The target was a LUD domain-containing protein from Apibacter, with the sequence: MGFLDKIFGKKKGKESEAFDWNDDKLEEDVLFTKRFKAGGGMFFYCDNKNEALQHLQEILINEDISEVLCVEHELISLVNVLDCNYTTQSNQKQDIALISCEYLVALDGSIMISSDQTRHLKKSDLPNKIIVWANPNQIISSSSAGLAKIRYNKKNSIPSNITSIYGNQVQGFSDISTAKKLYLLLVEECL

The starting design was an 89-residue minibinder with the sequence: MTPKALAAIRFLRALLRRRKAKGREVGLNEAIHLLRLFFDADPAEPSPEDAREGAKVIAEHQGYEPGEPEYEELVERYAEKILEAFRSR

Here is the predicted structure of the unmutated complex.
């Protein structure tokens, strides 16, 4: 228990039992998952690809999905393993997309994406339900840190359209194009 | 054990492994706090079986091995603390 615990508790008056006043001491993996869930995101930790495929199949069944919007080659391979239909062209009839991401942002629980994930799709082409396939090593402290890493790591071909997607329960925000029903498959094994 | 409870316990194990890889051992109270943050099952409280499995993950993280007399006693104590922590809210 540290100095910040007392400050945050005092700030709330009678303390908020549901509020973790130690957020500034949380490591980034915990902070991200806490903030992501608080924004309405659904999170599934997977030791390997097979566990992730099981969760992916469960999501598609529970959402009654007959066709997945998916433009990334390696992710299309996964949809094919499940014998599920996919399309690479948005026509606003798909209920769900499957994408990867650049980073998982701990500070606000958002997911950072770019044209490396969306390819020819515009952000407005994404359906309101999105399944994100990511690795825990993609967790980063902030959007500014993520942008810096993209620019450094991809300096020979910096992607365009770098932006964040948010869960649909993030307070003070209801823009349809940015507020999404998010499923996160956090997969220890890299693609 | 329900699939959601198993997922929460597996996530706890992954978090503890990551801390250990960086040279940090997670204490019981911190580990229980992590489990409480991510335990998402119906019912919202762990069963005795769930608590016992969580306790094994914590004890093994702290270097205790199955089959030792102190291991079983520690797991029983840790499981009781887990159950108590969920009931006290």
């Amino acid at each position: 228990m540290g100095f910040l615990d007392k400050i945050f508790g005092k700030k709330k008056g009678k303390e908020s039992e549901a509020f973790d006043w130690n957020d500034d001491k949380l490591e980034e993996d915990v902070l991200f998952t806490k903030r992501f869930k608080a924004g309405g995101g659904m999170f599934f930790y997977c030791d390997n690809k097979n566990e992730a495929l099981q969760h992916l199949q469960e999501i598609l069944i529970n959402e009654d999905i007959s066709e997945v919007l998916c433009v990334e080659h390696e992710l299309i391979s996964l949809v094919n393993v499940l014998d599920c239909n996919y399309t690479t062209q948005s026509n606003q009839k798909q209920d769900i997309a499957l994408i990867s991401c650049e980073y998982l942002v701990a500070l606000d629980g958002s997911i950072m994406i770019s044209s490396d994930q969306t390819r020819h799709l515009k952000k407005s082409d994404l359906p309101n339900k999105i399944i994100v396939w990511a690795n825990p090593n993609q967790i980063i402290s902030s959007s500014s840190a993520g942008l810096a890493k993209i620019r450094y790591n991809k300096k020979n071909s910096i992607p365009s359209n770098i932006t964040s997607i948010y869960g649909n329960q993030v307070q003070g925000f209801s823009d349809i194009s940015t507020a999404k029903k998010l499923y996160l498959l956090l997969v220890e094994e890299c693609l | 054990m329900t699939p959601k409870a198993l997922a929460a316990i597996r996530f706890l194990r992954a978090l503890l492994r990551r801390r250990k890889a960086k040279g940090r051992e997670v204490g019981l109270n911190e580990a229980i706090h992590l489990l409480r943050l991510f335990f998402d099952a119906d019912p919202a409280e762990p069963s005795p079986e769930d608590a016992r499995e969580g306790a094994k993950v914590i004890a093994e993280h702290q270097g205790y091995e199955p089959g030792e007399p102190e291991y079983e006693e520690l797991v029983e104590r840790y499981a009781e603390k887990i159950l108590e922590a969920f009931r006290s809210r």

The site combined a largely nonpolar patch, formed by target Val30, Thr33, Phe43 and Tyr45, with acidic residues including Glu27, Asp29, Asp47, Glu51 and Glu188. The binder's first two helices covered the patch with Phe11, Leu15, Leu34 and Phe38, while its arginines paired with the acids. All structures and binding effects described here were computed rather than measured. Each variant was built on and compared with the best design so far, termed the reference.

Replacing alanine 14 with serine in helix 1 and leucine 37 with phenylalanine in helix 2 was predicted to benefit binding relative to the starting design. Ser14 kept alanine's contact with target Tyr45 and added hydrogen bonds to Tyr45 and Glu188. Whereas leucine had rested against target Lys34, the broader ring also reached Trp21 and Lys37. Either the hydroxyl or the added aromatic surface could explain the gain, and both were carried forward.

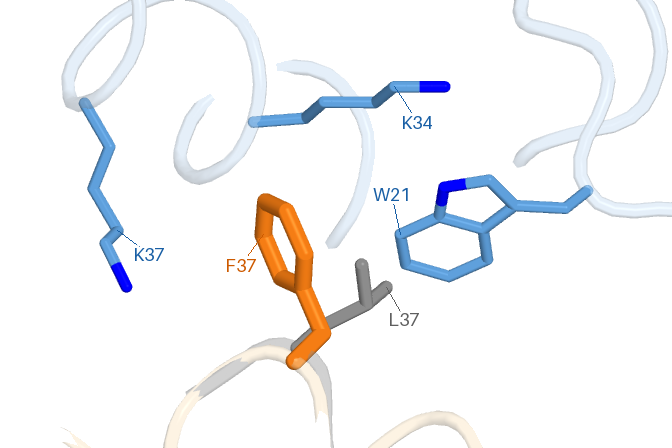
Leucine 37 (gray, overlaid on the new pose) to phenylalanine (orange), with target Trp21, Lys34 and Lys37 in blue. Throughout, dashed lines are the polar contacts of just the one model drawn; only those that persist from model to model count as bonds in the text.

For arginine 24 to lysine in a loop, together with leucine 28 to lysine in helix 2, the prediction was that binding deteriorated sharply. Lys24 preserved the salt bridge to target Glu27, but Lys28 lost both leucine's contact with target Glu15 and its backbone hydrogen bond to Lys14. This pointed to position 28, although its effect was not isolated.

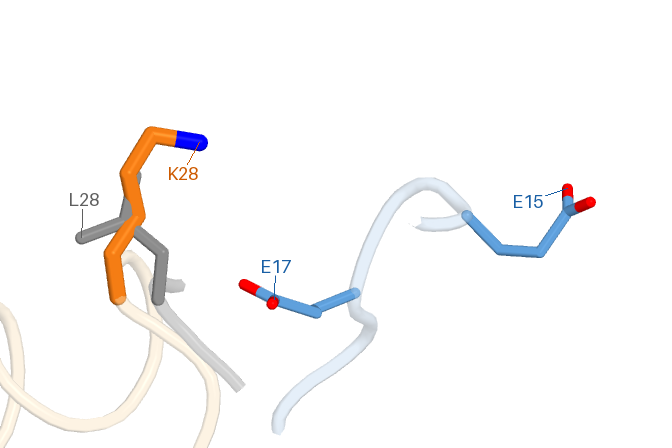
Leucine 28 to lysine, with target Glu15 and Glu17.

The consequence of changing phenylalanine 11 to lysine in helix 1 was much worse predicted binding. The ring had nestled among target Thr33, Phe43, Tyr45 and Leu186. Lysine reached only the aromatic members of this group, and its hydrogen bond to the Phe43 backbone probably could not repay the cost of placing a charge in nonpolar surroundings.

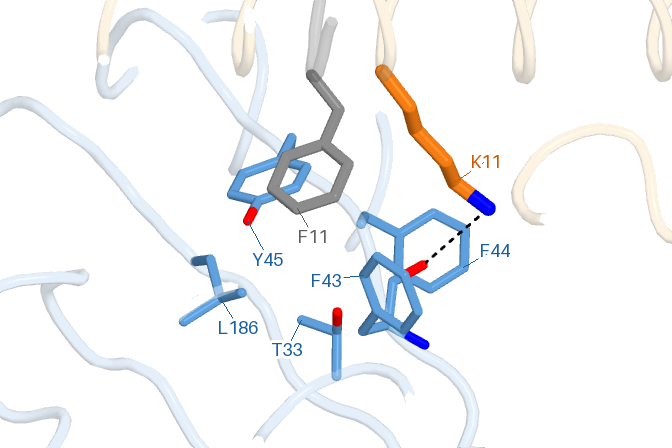
Phenylalanine 11 to lysine, with target Thr33, Phe43, Tyr45 and Leu186.

With histidine 33 changed to serine in helix 2, the modelled binder held the target about as firmly as before. Both side chains lay against target Phe19 and Trp21, suggesting that this contact did not require a ring. The reference kept its histidine.

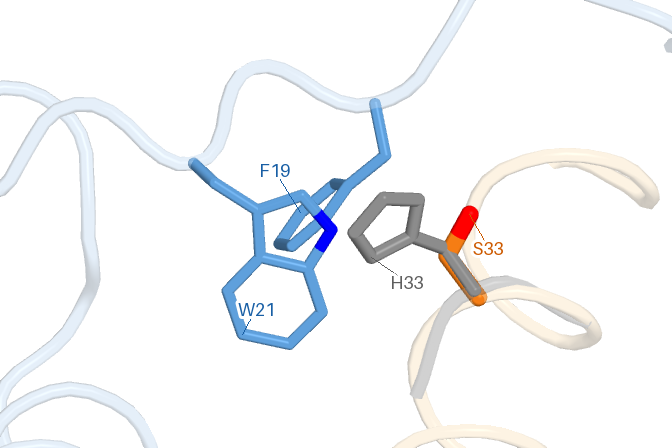
Histidine 33 to serine, with target Phe19 and Trp21.

The variant combining arginine 18 to alanine in helix 1 with leucine 34 to aspartate in helix 2 had a far looser predicted grip. In the reference, Arg18 formed a hydrogen bond to target Asn137 and a salt bridge to Glu188, while Leu34 touched target Trp21 and Val30. The variant could not be placed reliably on the target, so the loss of polar bonds and the arrival of an acid beside nonpolar groups remained only plausible causes.

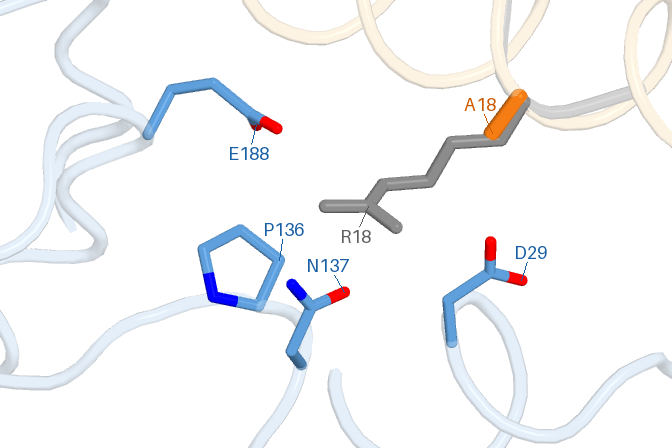
Arginine 18 to alanine, overlaid on the reference pose, with target Asp29, Pro136, Asn137 and Glu188.

Changing arginine 13 to glutamate in helix 1 and phenylalanine 37 back to leucine was expected to be strongly detrimental to binding. Glu13 lost the salt bridge to target Asp47, which it might instead repel. Leu37 touched target Thr33 and Lys34 but no longer Trp21 or Lys37. Either loss could have contributed.

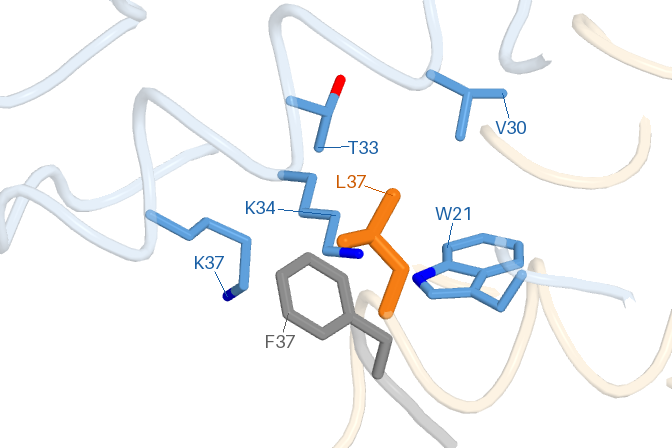
Phenylalanine 37 to leucine, with target Trp21, Thr33, Lys34 and Lys37.

For proline 3 to arginine, near the start of helix 1, the finding was that predicted binding improved. Proline had made no lasting contact, whereas arginine lay along target Gln54, His55 and Glu58, forming a hydrogen bond to Gln54 and a salt bridge to Glu58. The long cationic side chain appeared to extend the interface to another acidic part of the target, and this variant became the reference.

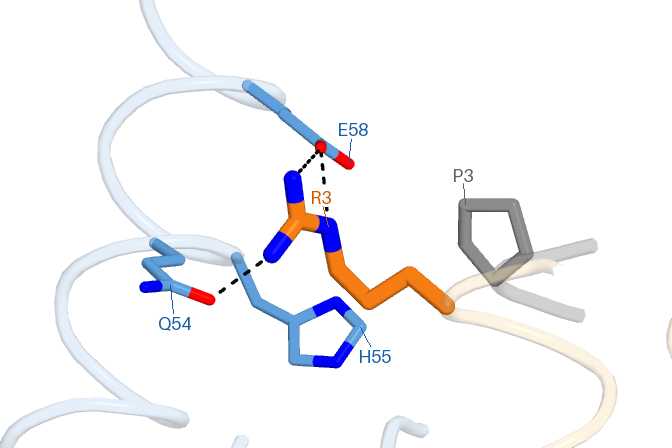
Proline 3 to arginine, with target Gln54, His55 and Glu58.

The joint consequence of phenylalanine 11 to histidine and leucine 34 to glycine was a large fall in computed binding. The smaller, more polar His11 retained target Phe43 and Tyr45 but lost Thr33 and Leu186. Gly34 had no side chain to offer target Trp21 and Val30, and may also have destabilized its helix. Both replacements thus thinned the nonpolar centre of the interface.

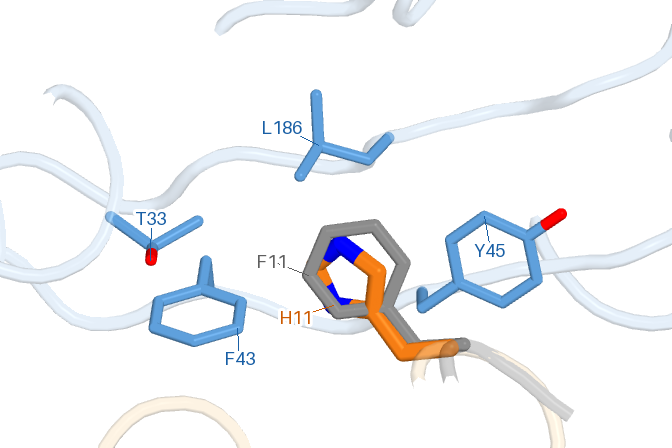
Phenylalanine 11 to histidine, with target Thr33, Phe43, Tyr45 and Leu186.

With phenylalanine 11 changed to tyrosine and phenylalanine 39 to glutamine, the binder was predicted to hold the target less firmly. Tyr11 kept the ring's partners and added a hydrogen bond to target Thr33. Position 39 in helix 2, previously without a steady partner, now just grazed target Lys37. These contacts did not explain the decline.

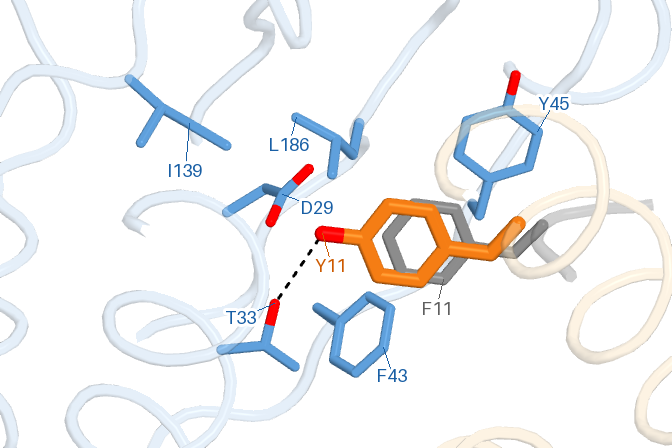
Phenylalanine 11 to tyrosine, with target Thr33, Phe43, Tyr45 and Leu186.

The arginine 3 to glutamate variant had a looser modelled grip than the reference. The contacts with target Gln54, His55 and Glu58 all disappeared, consistent with a preference for positive charge opposite Glu58.

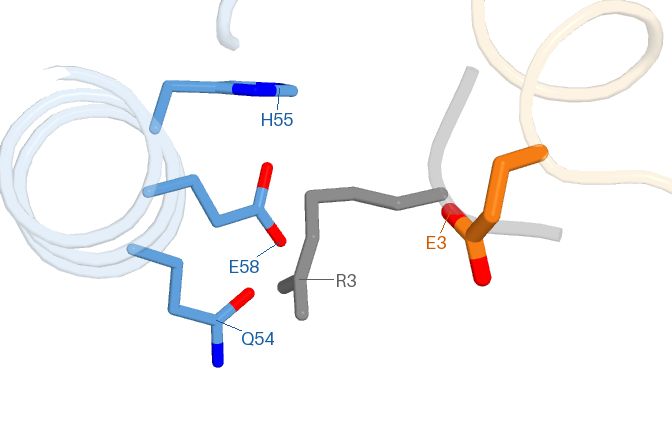
Arginine 3 to glutamate, with target Gln54, His55 and Glu58.

Alanine 7 to tyrosine in helix 1, combined with arginine 24 to tyrosine, was predicted to be highly detrimental to binding. Ala7 had only brushed target Tyr45 and His55. Tyr7 settled against His55, while binder Arg3 lost its packing in that region, possibly through crowding. Tyr24 exchanged the salt bridge to target Glu27 for a hydrogen bond, which offered another possible cause.

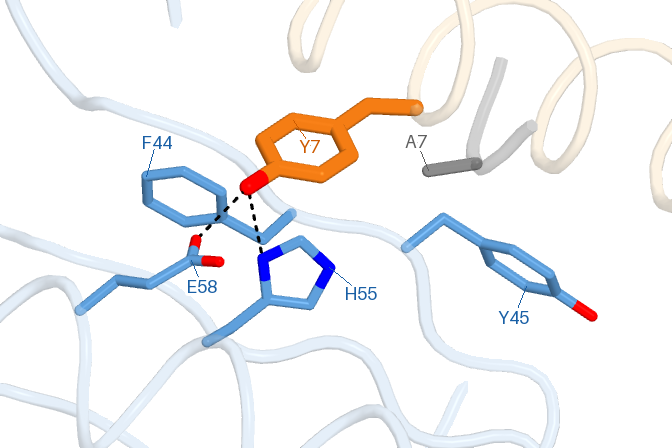
Alanine 7 to tyrosine, with target Phe44, Tyr45, His55 and Glu58.

For arginine 13 to lysine with glutamate 30 to methionine in helix 2, computed binding deteriorated greatly. Arg13 had paired with target Asp47, and Glu30 had leaned on target Phe19. Although the new side chains might in principle have served similar roles, no reliable binding arrangement emerged, leaving the cause unresolved.

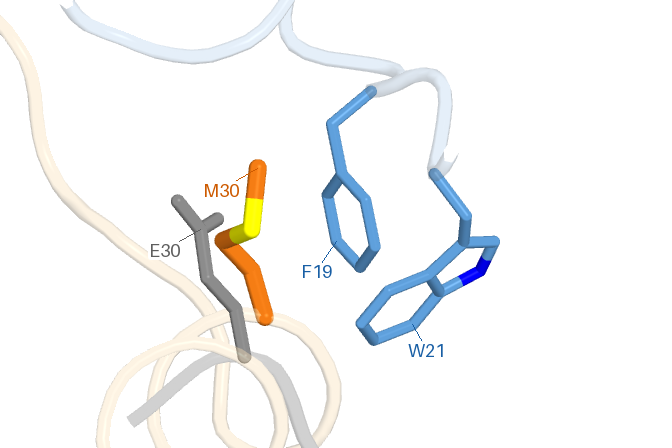
Glutamate 30 to methionine, with target Phe19 and Trp21.

The result of returning arginine 3 to proline while changing serine 14 to lysine was far weaker predicted binding. Proline gave up the contacts around target Glu58. Lys14 still touched target Tyr45 but lacked serine's hydrogen bond to Glu188, and the neighbouring bridge from binder Arg13 to target Asp47 was lost. A long side chain may fit poorly at position 14 despite the nearby acids, though this variant did not test it alone.

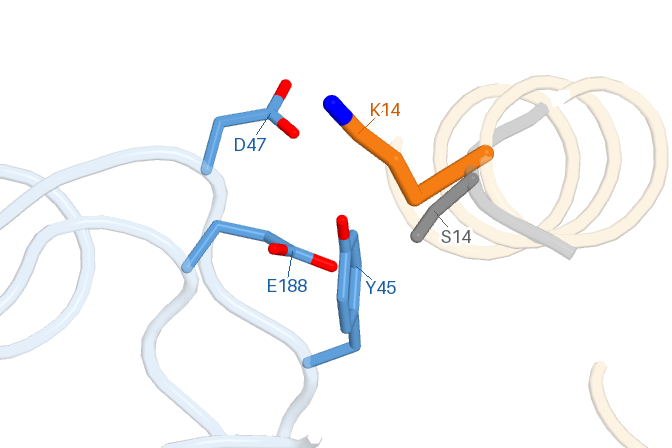
Serine 14 to lysine, with target Tyr45, Asp47 and Glu188.

With arginine 3 changed to glutamate and leucine 74 to arginine in helix 4, the modelled binder held the target less firmly. Arg74 formed a salt bridge to target Glu15, where leucine had made no stable contact, but Glu3 kept only a glancing contact with target Gln54. The new bridge apparently did not compensate for the charge reversal.

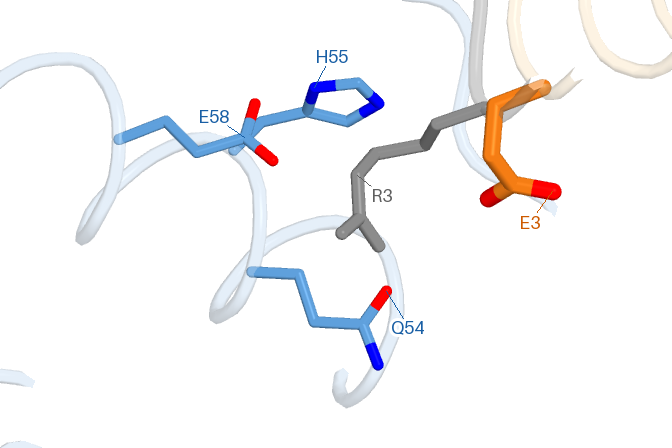
Arginine 3 to glutamate, with target Gln54, His55 and Glu58.

The predicted grip of the variant carrying histidine 33 to serine and glutamine 62 to phenylalanine in helix 3 was scarcely tighter or looser than before. Ser33 again preserved contact with target Phe19 and Trp21. Phe62, like glutamine, made a backbone hydrogen bond with target Lys11, and it also rested on Gly13, without evident net benefit. Neither replacement was retained.

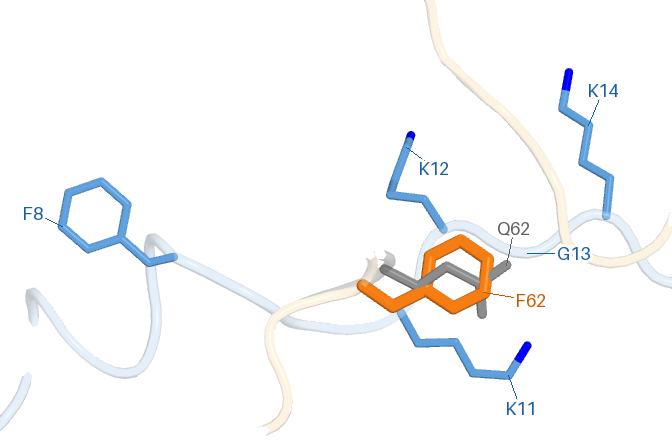
Glutamine 62 to phenylalanine, with target Phe8, Lys11, Gly13 and Lys14.

Phenylalanine 38 to alanine in helix 2, together with glutamine 62 to tyrosine, was predicted to benefit binding, and both were kept. Ala38 relinquished the ring's contacts with target Thr33 and Phe43, while Tyr62 traded the hydrogen bond with target Lys11 for packing against Gly13. The binder shifted, bringing its Arg18 against target Pro136 and its Asn29 against target Phe19, while its Arg3 withdrew from target Gln54 and His55. Removing a bulky ring may have allowed a better overall fit, but the local contacts did not account for the gain, and neither replacement could be credited alone.

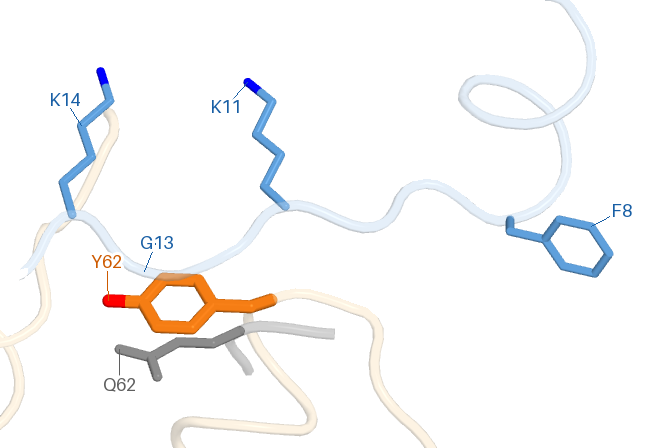
Glutamine 62 to tyrosine, with target Phe8, Lys11, Gly13 and Lys14.

This variant was the best overall, with a confidently modelled interface and far better predicted binding than the starting design. It had acquired Arg3, Ser14, Phe37, Ala38 and Tyr62, giving the sequence: MTRKALAAIRFLRSLLRRRKAKGREVGLNEAIHLLRFAFDADPAEPSPEDAREGAKVIAEHYGYEPGEPEYEELVERYAEKILEAFRSR

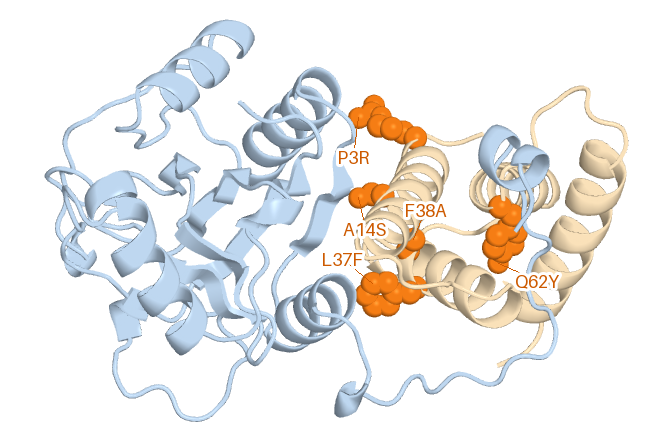
The final complex, with the target in pale blue, the binder in pale orange and the side chains that differ from the start as orange spheres.

Taken together, the predictions favored a nonpolar centre bordered by positive charge. At the centre, they favored phenylalanine at binder position 11, against target Phe43 and Tyr45, and, on the evidence of paired replacements, Leu34 and Phe37 against target Trp21. At the border, the clearest preference was for binder Arg3 opposite target Glu58. The final model also paired binder Arg10 with target Glu51, binder Arg18 with target Glu188, and binder Arg19 and Arg24 with target Glu27. Less directly, the results supported keeping Arg13, a small hydrogen-bonding residue at position 14, Leu28, and Ala38 in combination with Tyr62, while position 33 tolerated serine. The predictions disfavored lysine at position 11 and glutamate at position 3, and combined replacements cautioned against histidine or tyrosine at 11, bulk at 7 or 14, and aspartate or glycine at 34.